# A nanobody against the mixed surface of a PadR-family regulator

The site on this target, a PadR-family DNA-binding transcriptional regulator from Eubacteriales, posed a problem of mixed chemistry. Its helices displayed aromatic and aliphatic side chains among charges of both signs, beside strands and a loop. A binder had to cover the nonpolar surface without stripping water from polar groups that it could not pair.

Target sequence: MSSINLIILGYLQNKEKSAYEMVKEFDSWNLSNWLKISDPSIYKNIIKLCDNGYLNSRTVKEGEMPEKTLYSMNEKGNTYFNELMEESSKHIGKVYFEFNAFFNNIEHLPEEKRKEYLKNFKNKIEERRAFVASRYNHEKQHNEITGSGFILLELYNEFYSVLQKWSEKVFDHYN

Starting nanobody (VHH) sequence, 113 residues: QVQLQESGGGLVQPGGSLRLSCAASGTTLSIVALGWYRQAPGKERELVASIYPKGILDYAESVEGRFTISRDNVKNTLYLQMNSLKPEDTAMYYCRDMDTQSWGQGTQVTVSS

Predicted starting complex, target first:
Amino acid sequence: MSSINLIILGYLQNKEKSAYEMVKEFDSWNLSNWLKISDPSIYKNIIKLCDNGYLNSRTVKEGEMPEKTLYSMNEKGNTYFNELMEESSKHIGKVYFEFNAFFNNIEHLPEEKRKEYLKNFKNKIEERRAFVASRYNHEKQHNEITGSGFILLELYNEFYSVLQKWSEKVFDHYN
Amino acid sequence: QVQLQESGGGLVQPGGSLRLSCAASGTTLSIVALGWYRQAPGKERELVASIYPKGILDYAESVEGRFTISRDNVKNTLYLQMNSLKPEDTAMYYCRDMDTQSWGQGTQVTVSS
Repeated sequence: MSSINLIILGYLQNKEKSAYEMVKEFDSWNLSNWLKISDPSIYKNIIKLCDNGYLNSRTVKEGEMPEKTLYSMNEKGNTYFNELMEESSKHIGKVYFEFNAFFNNIEHLPEEKRKEYLKNFKNKIEERRAFVASRYNHEKQHNEITGSGFILLELYNEFYSVLQKWSEKVFDHYN
Repeated sequence: QVQLQESGGGLVQPGGSLRLSCAASGTTLSIVALGWYRQAPGKERELVASIYPKGILDYAESVEGRFTISRDNVKNTLYLQMNSLKPEDTAMYYCRDMDTQSWGQGTQVTVSS
């Protein structure tokens, strides 16, 4: 089931928007930091949802502006949204880290290179931890995003804190 | 009204090249998402190449490395450079304005020995 479809259908609750407006709004949320999503994937899924009858569309022209197509959710789309929400509630998915392959092979490295590369990893993890903590503290103070957006940000703040602690243990293990 | 006119199709031998053009009116290509689709007989249309307002490019796996999408904002024209053509590339090719969902009429590409 597509997380992209769930985001699109959720956004179109009580709204009518163009594909361009949706992409622009999702970019403003920094959604690509949270989901595997891209401009091509958003456009492709909007078009497919409409082709499959989950969205209504209408073309508008305002004065001399170029035509644009506005999308809205219909009954079939709302049924599908509810199905996706239920299915998503039952399956949390798998978590994969790109760095797993590196650590699986860490002991093939000469000791000097192992120390150097583990230091690189530790420093990069700390950079991400600091960035996420800064965003978390900003939103905690300013309350500018949705409650569900803040809950997810809190998750990532906790996650990178744990990851940073783990990286220190790994570095100490090999040093 | 968005109007799209494809050209540049034809018959070519395997390994050859073609450059498709799509002239547009009623839209500004620099600010819209654009795609090249193809349809082989008896098959659904498939997106093979797309270009997005930020200059992001996307290709189907079957054509990556062989096809290049580009646009000329002065001429308001979308291009598809198709190299190393294979018989399986034989299809009717359509340009599409993905914001308005407007289609061109298509241009035939036939790759045959």

Nothing was measured experimentally; all structures and binding effects were computed predictions. A script chose the replacements, and each candidate was built from and compared with the parent, the best design up to that point. Numbering ran sequentially along each chain, without an antibody scheme.

## CDR2 and CDR1 beside the helices

The first candidate carried p.Tyr52His in CDR2, where the tyrosine rested against target Pro40 and Tyr43. Under this replacement, predicted affinity went down sharply, and the parent was retained. No reliable binding pose emerged. The smaller, more polar imidazole probably could not stand in for the broad tyrosine ring.

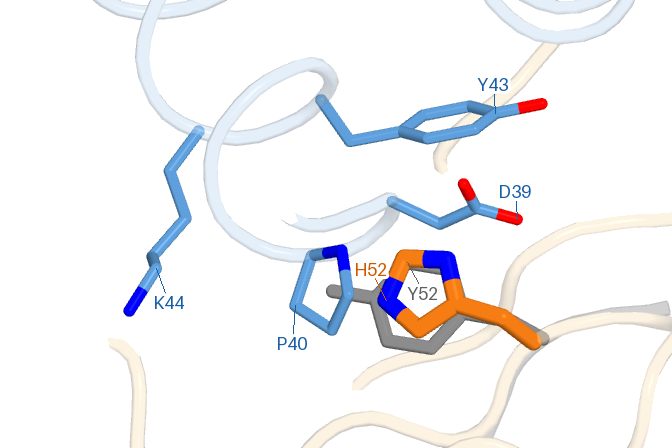
The p.Tyr52His site, with the old side chain in gray, the new one in orange, and target Asp39, Pro40, Tyr43 and Lys44 in blue. Dashes in these pictures mark polar contacts in a single prediction; the description keeps to bonds found in a majority of the models.

In CDR1, p.Ile31Leu changed a residue that only grazed target Tyr20. Introducing it kept predicted affinity about the same, and it was not adopted. Leucine also just brushed Tyr20, so moving a methyl branch apparently mattered little at so marginal a contact.

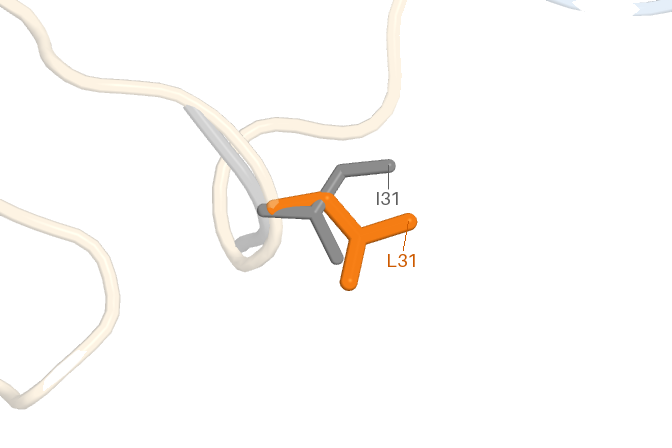
The p.Ile31Leu site, with no target residue near enough to be drawn.

## The helical face and the adjoining strands

The next candidate combined p.Ile56His in CDR2 with p.Thr100Asn in CDR3. Ile56 lay against target Asp39 and Pro40, while Thr100 touched target Glu67 and made a backbone hydrogen bond to target Thr69. The prediction read as a large loss in affinity, and both replacements were dropped. The binder could not be placed with confidence. Losing the aliphatic cover over Pro40 was a plausible cause, but the two effects could not be separated.

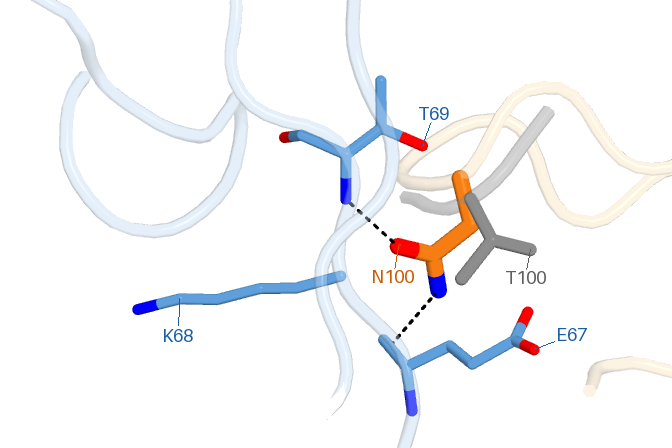
The p.Thr100Asn site with target Glu67, Lys68 and Thr69.

Within CDR3, p.Asp99Glu was paired with p.Gln101Leu. Asp99 had hydrogen-bonded to target Tyr43, and Gln101 had both touched and hydrogen-bonded to target Tyr71. Carrying the pair, the binder was predicted to attach more firmly, and this candidate became the parent. Glu99 made a backbone hydrogen bond to target Thr69, and Leu101 settled against target Ile47 and Tyr71. Burying leucine there may have been worth more than a hydrogen bond in competition with water, although neither replacement was made alone.

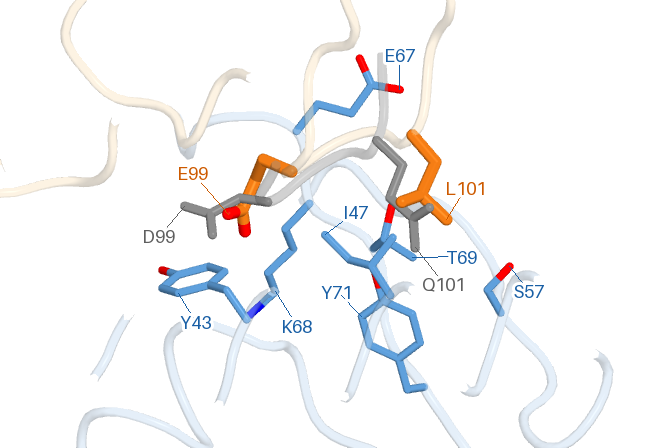
The p.Asp99Glu and p.Gln101Leu sites with target Tyr43, Ile47, Ser57, Glu67, Lys68, Thr69 and Tyr71.

Two basic residues were changed by p.Lys54Leu in CDR2 and p.Arg96Lys in CDR3. Lys54, initially paired with target Asp27, formed a salt bridge with target Asp39 in this parent, whereas Arg96 scarcely reached target Ile47 and Asp51. Once both replacements were made, the modeled interaction was severely undermined, and the parent stayed. There was no dependable pose to inspect. Removing the salt bridge seemed a likelier cause than exchanging one peripheral cation for another, but this remained an inference.

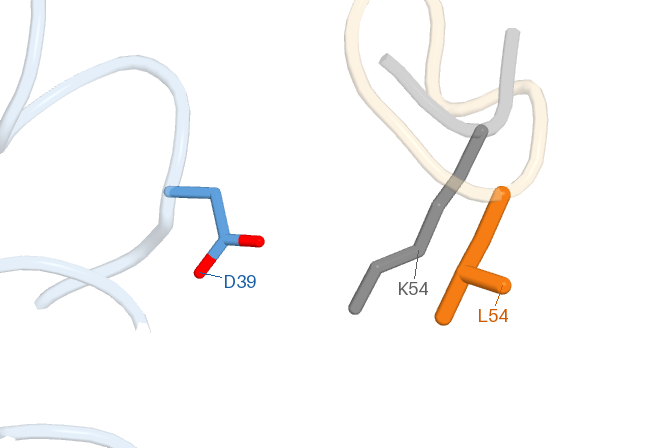
The p.Lys54Leu site with target Asp39.

## CDR1 and CDR3 around the target loop

Another candidate joined p.Thr28Ile in CDR1 to p.Met98Leu in CDR3. Thr28 had no consistent contact, and Met98 leaned on target Ile47. When the pair was modeled, the complex was stabilized, and both replacements were carried forward. Ile28 now reached target Pro66, while Leu98 kept the Ile47 contact. A nonpolar side chain suited the proline ring, and leucine had less flexibility to lose than methionine; either change could have helped.

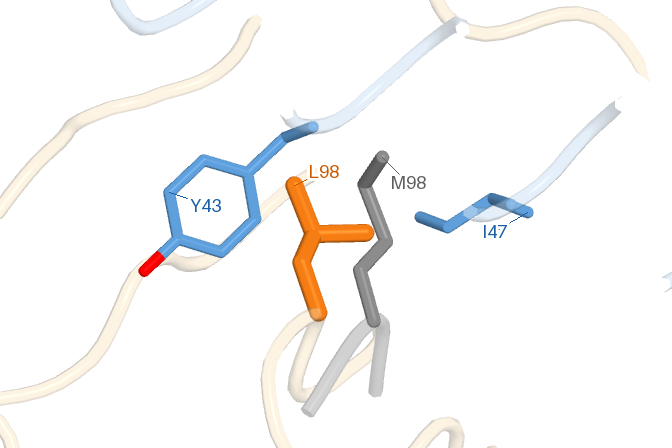
The p.Met98Leu site with target Tyr43 and Ile47.

The replacement p.Thr100Ser removed a methyl group from the CDR3 residue that touched target Glu67 and made a backbone hydrogen bond to Thr69. Under this change, predicted affinity went up, giving a new parent. Serine preserved both contacts, and its neighbors gained others. Binder Leu98 reached target Tyr43, while binder Glu99 met target Lys68 and formed a backbone-to-backbone hydrogen bond with target Thr69. The unbranched residue probably let the loop seat more closely.

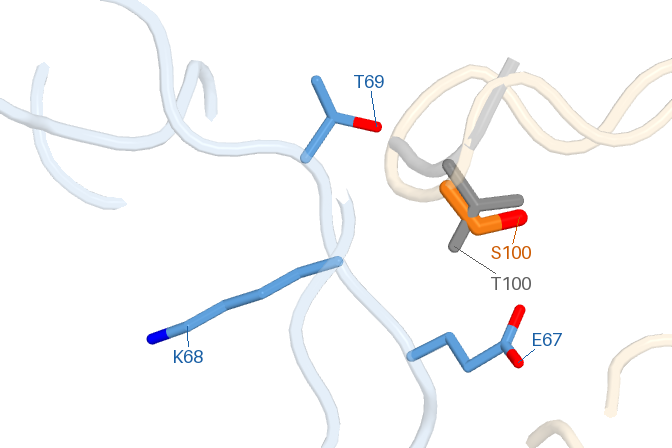
The p.Thr100Ser site with target Glu67, Lys68 and Thr69.

Next, p.Glu99Asp shortened a well-connected CDR3 side chain. Glu99 hydrogen-bonded to target Ser18, Tyr43 and the Tyr20 backbone, lay against Tyr20 and Lys68, and paired its backbone with that of Thr69. Introducing aspartate left computed affinity about level, so the parent kept glutamate. Asp99 touched Tyr43 and retained hydrogen bonds to Tyr43 and Thr69, but the other contacts disappeared, as did that between binder Pro53 and target Tyr20. The retained bonds may have been the ones that mattered most.

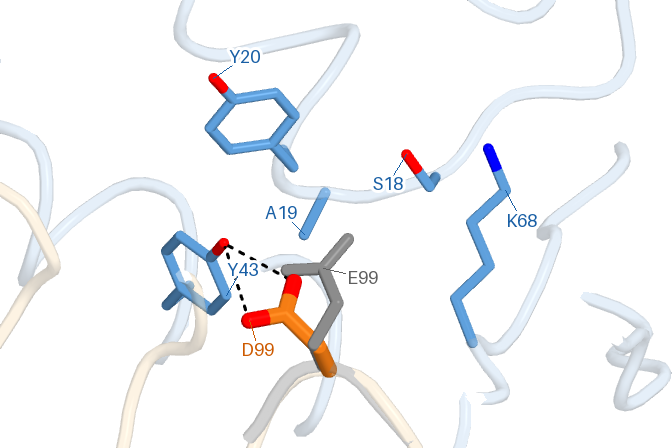
The p.Glu99Asp site with target Ser18, Ala19, Tyr20, Tyr43 and Lys68.

## The patches at target Pro40 and Ile47

In CDR2, p.Tyr52Arg was combined with p.Asp58Ser. Tyr52 now covered target Asp39, Pro40 and Tyr43, while Asp58 touched Pro40 and formed a salt bridge with target Lys44. The computed result pointed to a large loss in affinity, and the candidate was set aside. No trustworthy pose was found. Giving up both ring packing and a charge pair offered a likely explanation, with the share of each unknown.

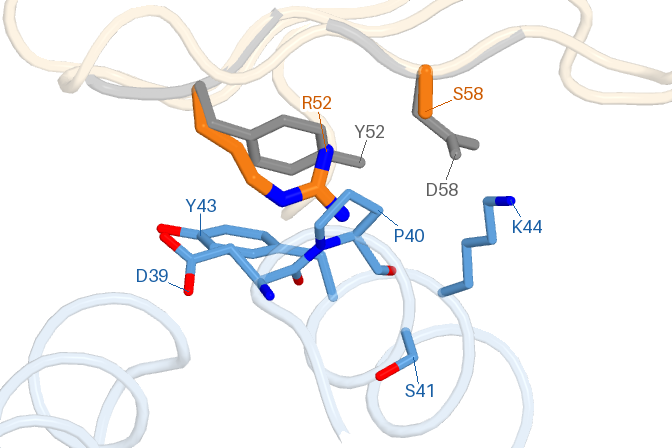
The p.Tyr52Arg and p.Asp58Ser sites, overlaid on the parent's pose, with target Asp39, Pro40, Ser41, Tyr43 and Lys44.

The pair p.Tyr52Ile and p.Leu101Ser altered the same tyrosine along with the CDR3 leucine, which by now rested on target Ile47 and Thr69. Carrying both, the binder was expected to attach far less firmly, and neither was kept. Its position on the target was uncertain, perhaps because two separate packing surfaces had shrunk at once.

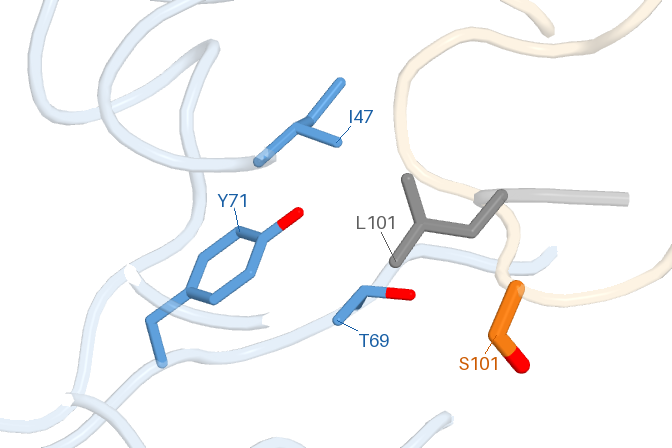
The p.Leu101Ser site, overlaid on the parent's pose, with target Ile47, Thr69 and Tyr71.

A related candidate paired p.Leu101Ser with p.Ile31Phe in CDR1. In the parent, Ile31 touched target Pro66, and Leu101 touched target Ile47 and Thr69. Once these replacements were made, the predicted interaction was greatly weakened, and the parent stood. Ser101 hydrogen-bonded to target Thr59 and made a backbone hydrogen bond to Thr69, but no longer covered Ile47. Phe31 found no lasting contact. Binder Glu99 gained target Ala19 but lost its bond to Ser18, and binder Ile28 and Pro53 came away from target Pro66 and Tyr20, respectively. The new hydrogen bonds apparently did not repay the lost packing.

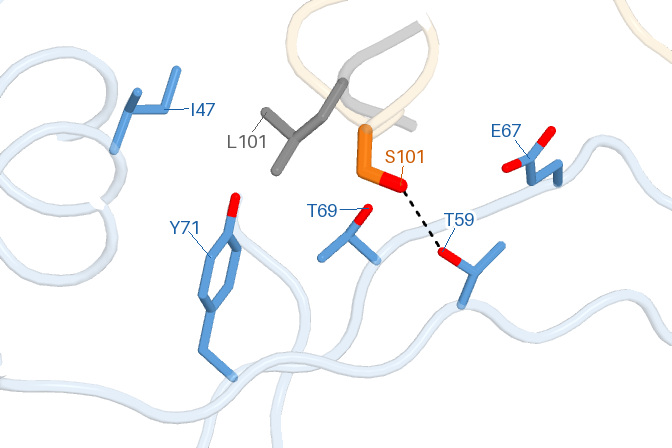
The p.Leu101Ser site with target Ile47, Thr59, Glu67, Thr69 and Tyr71.

The single replacement p.Leu98Phe enlarged the CDR3 side chain lying against target Tyr43 and Ile47. When it was modeled, the complex was destabilized, so leucine stayed. Phenylalanine touched the same two residues, but binder Glu99 lost its hydrogen bond to Tyr43. The bulkier ring may have disturbed the geometry around that shared partner.

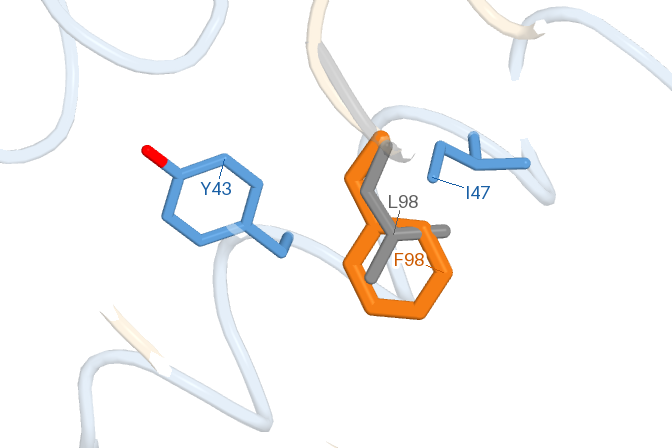
The p.Leu98Phe site with target Tyr43 and Ile47.

With p.Leu101Asp, a carboxylate took the place of the leucine on target Ile47 and Thr69. Predicted affinity went down under this replacement, and it was discarded. Asp101 made only glancing contact with Thr69. Binder Arg96 came to rest on Ile47, and binder Glu99 lost contact with target Lys68. A short, charged side chain, costly to remove from water, probably suited this largely nonpolar spot poorly.

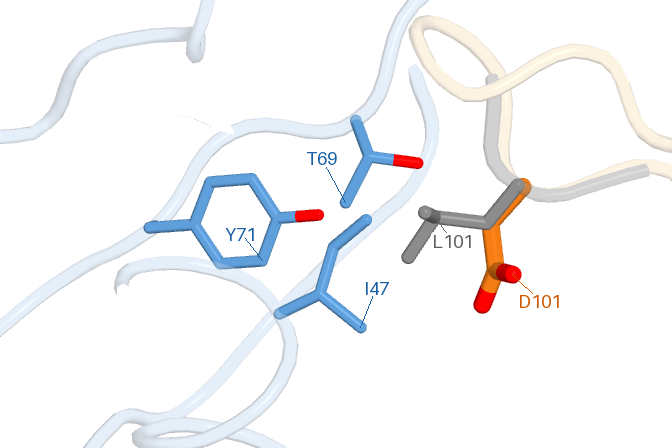
The p.Leu101Asp site with target Ile47, Thr69 and Tyr71.

## CDR2 and CDR3 across the interface

The replacements p.Lys54Val and p.Leu101Glu came together. Lys54 now formed salt bridges with both target Asp27 and Asp39, and Leu101 sat on target Ile47 and Thr69. Introducing the pair lowered predicted affinity steeply, and the parent was unchanged. The model offered no convincing pose. Either mismatch could have contributed: a nonpolar group facing two acids, or a charge facing isoleucine.

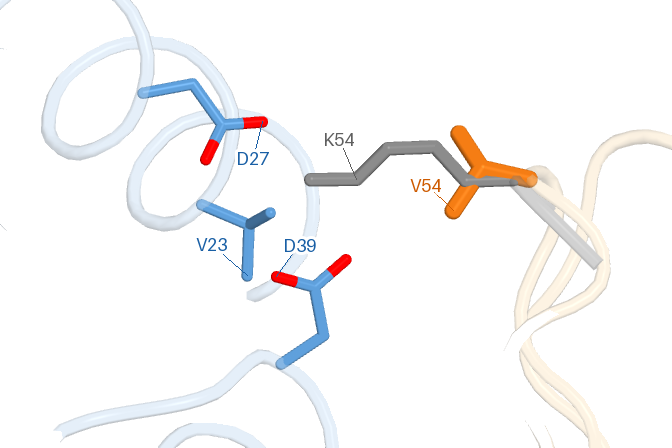
The p.Lys54Val site, overlaid on the parent's pose, with target Val23, Asp27 and Asp39.

Another candidate carried p.Pro53Asn and p.Leu101Ile. The CDR2 proline touched target Tyr20, and the leucine touched target Ile47 and Thr69. The prediction indicated a large loss in affinity, and neither replacement was adopted. Asn53 hardly reached Tyr20, and Ile101 kept only Thr69. Binder Val32 gained contact with Tyr20, and binder Ile28 left target Pro66. Binder Ser100 lost its backbone bond to Thr69 while gaining a hydrogen bond to target Glu67. Losing proline's rigidity or moving leucine's branch point could have shifted the loops.

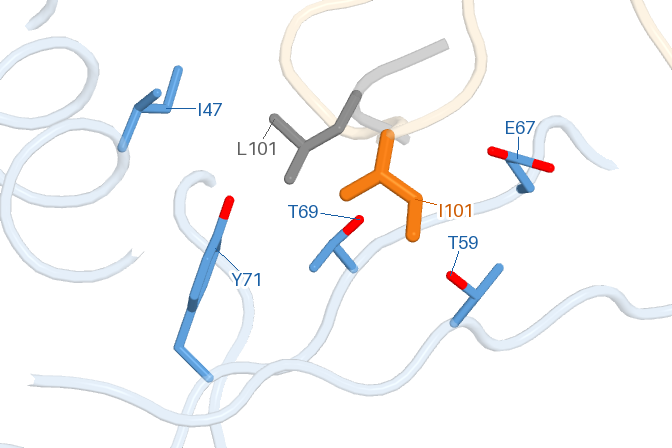
The p.Leu101Ile site with target Ile47, Thr59, Glu67, Thr69 and Tyr71.

On its own, p.Tyr52Leu exchanged the ring over target Asp39, Pro40 and Tyr43 for an aliphatic group. Carrying it, the binder was predicted to hold far less firmly, and tyrosine was retained. Leucine still touched all three residues, and binder Glu99 gained packing against Tyr43. However, binder Pro53 and Leu98 lost target Tyr20 and Tyr43, respectively, and binder Lys54 lost its salt bridge to Asp39. Together with the histidine result, this suggested that tyrosine's size and shape helped position the surrounding contacts.

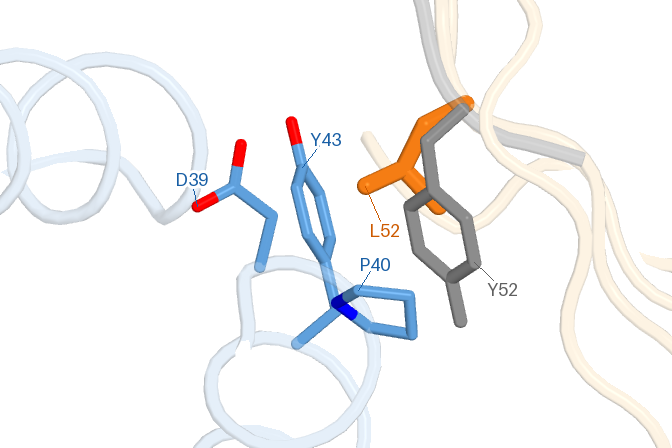
The p.Tyr52Leu site with target Asp39, Pro40 and Tyr43.

The pair p.Asp58Ser and p.Glu99Gly removed two binder carboxylates. Asp58 touched target Pro40 and paired with Lys44, while Glu99 engaged target Ser18, Tyr20, Tyr43, Lys68 and Thr69. Once both were replaced, the computed interaction was badly undermined, and the parent remained. No pose could be assigned reliably. The missing salt bridge, lost side-chain hydrogen bonds and a more flexible CDR3 were all possible causes.

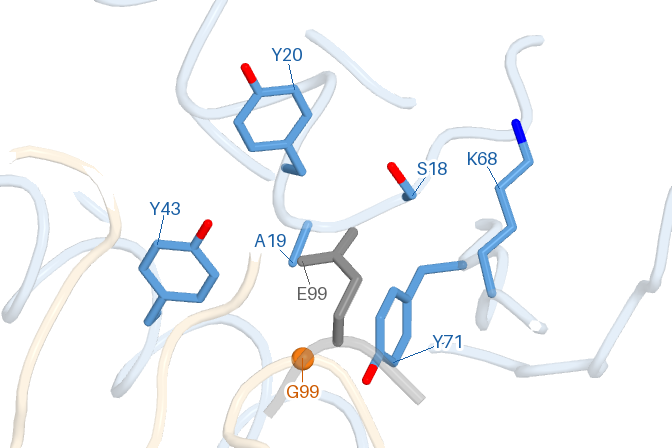
The p.Glu99Gly site with target Ser18, Ala19, Tyr20, Tyr43, Lys68 and Tyr71.

## The whole interface

The best design overall carried p.Thr28Ile, p.Met98Leu, p.Asp99Glu, p.Thr100Ser and p.Gln101Leu. It was predicted to bind far better than the starting nanobody, with moderate confidence in the modeled interface.

Final sequence: QVQLQESGGGLVQPGGSLRLSCAASGTILSIVALGWYRQAPGKERELVASIYPKGILDYAESVEGRFTISRDNVKNTLYLQMNSLKPEDTAMYYCRDLESLSWGQGTQVTVSS

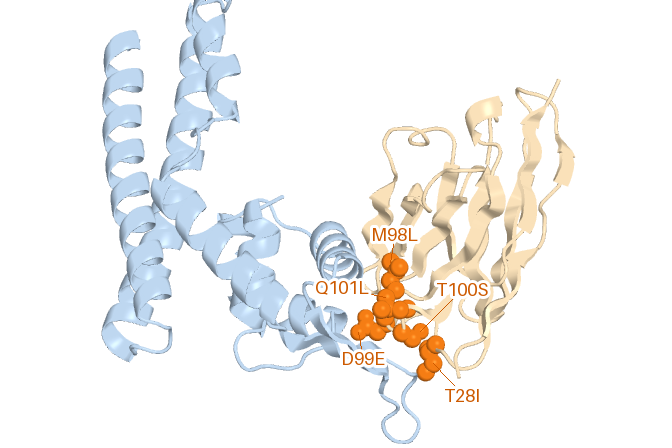
The final complex, with the target in pale blue, the binder in pale orange, and side chains that differ from the start as orange spheres.

In CDR2, the predictions favored keeping Tyr52 over target Asp39, Pro40 and Tyr43. They also favored a cation at binder position 54 for target Asp27 and Asp39, an anion at 58 for target Lys44, and nonpolar packing from Pro53 and Ile56, although these four positions were changed only in paired replacements.

In CDR3, they favored leucines at 98 and 101 around target Ile47, either acidic residue at 99 to bond with target Tyr43, and a small serine at 100, with backbone hydrogen bonds to target Thr69. In CDR1, Ile28 and Ile31 covered target Pro66, though the value of that contact was never isolated.

The predictions argued against histidine or leucine at binder position 52, phenylalanine at 98 and aspartate at 101. Less directly, they argued against removing the CDR2 salt bridges or trading nonpolar packing for extra hydrogen bonds.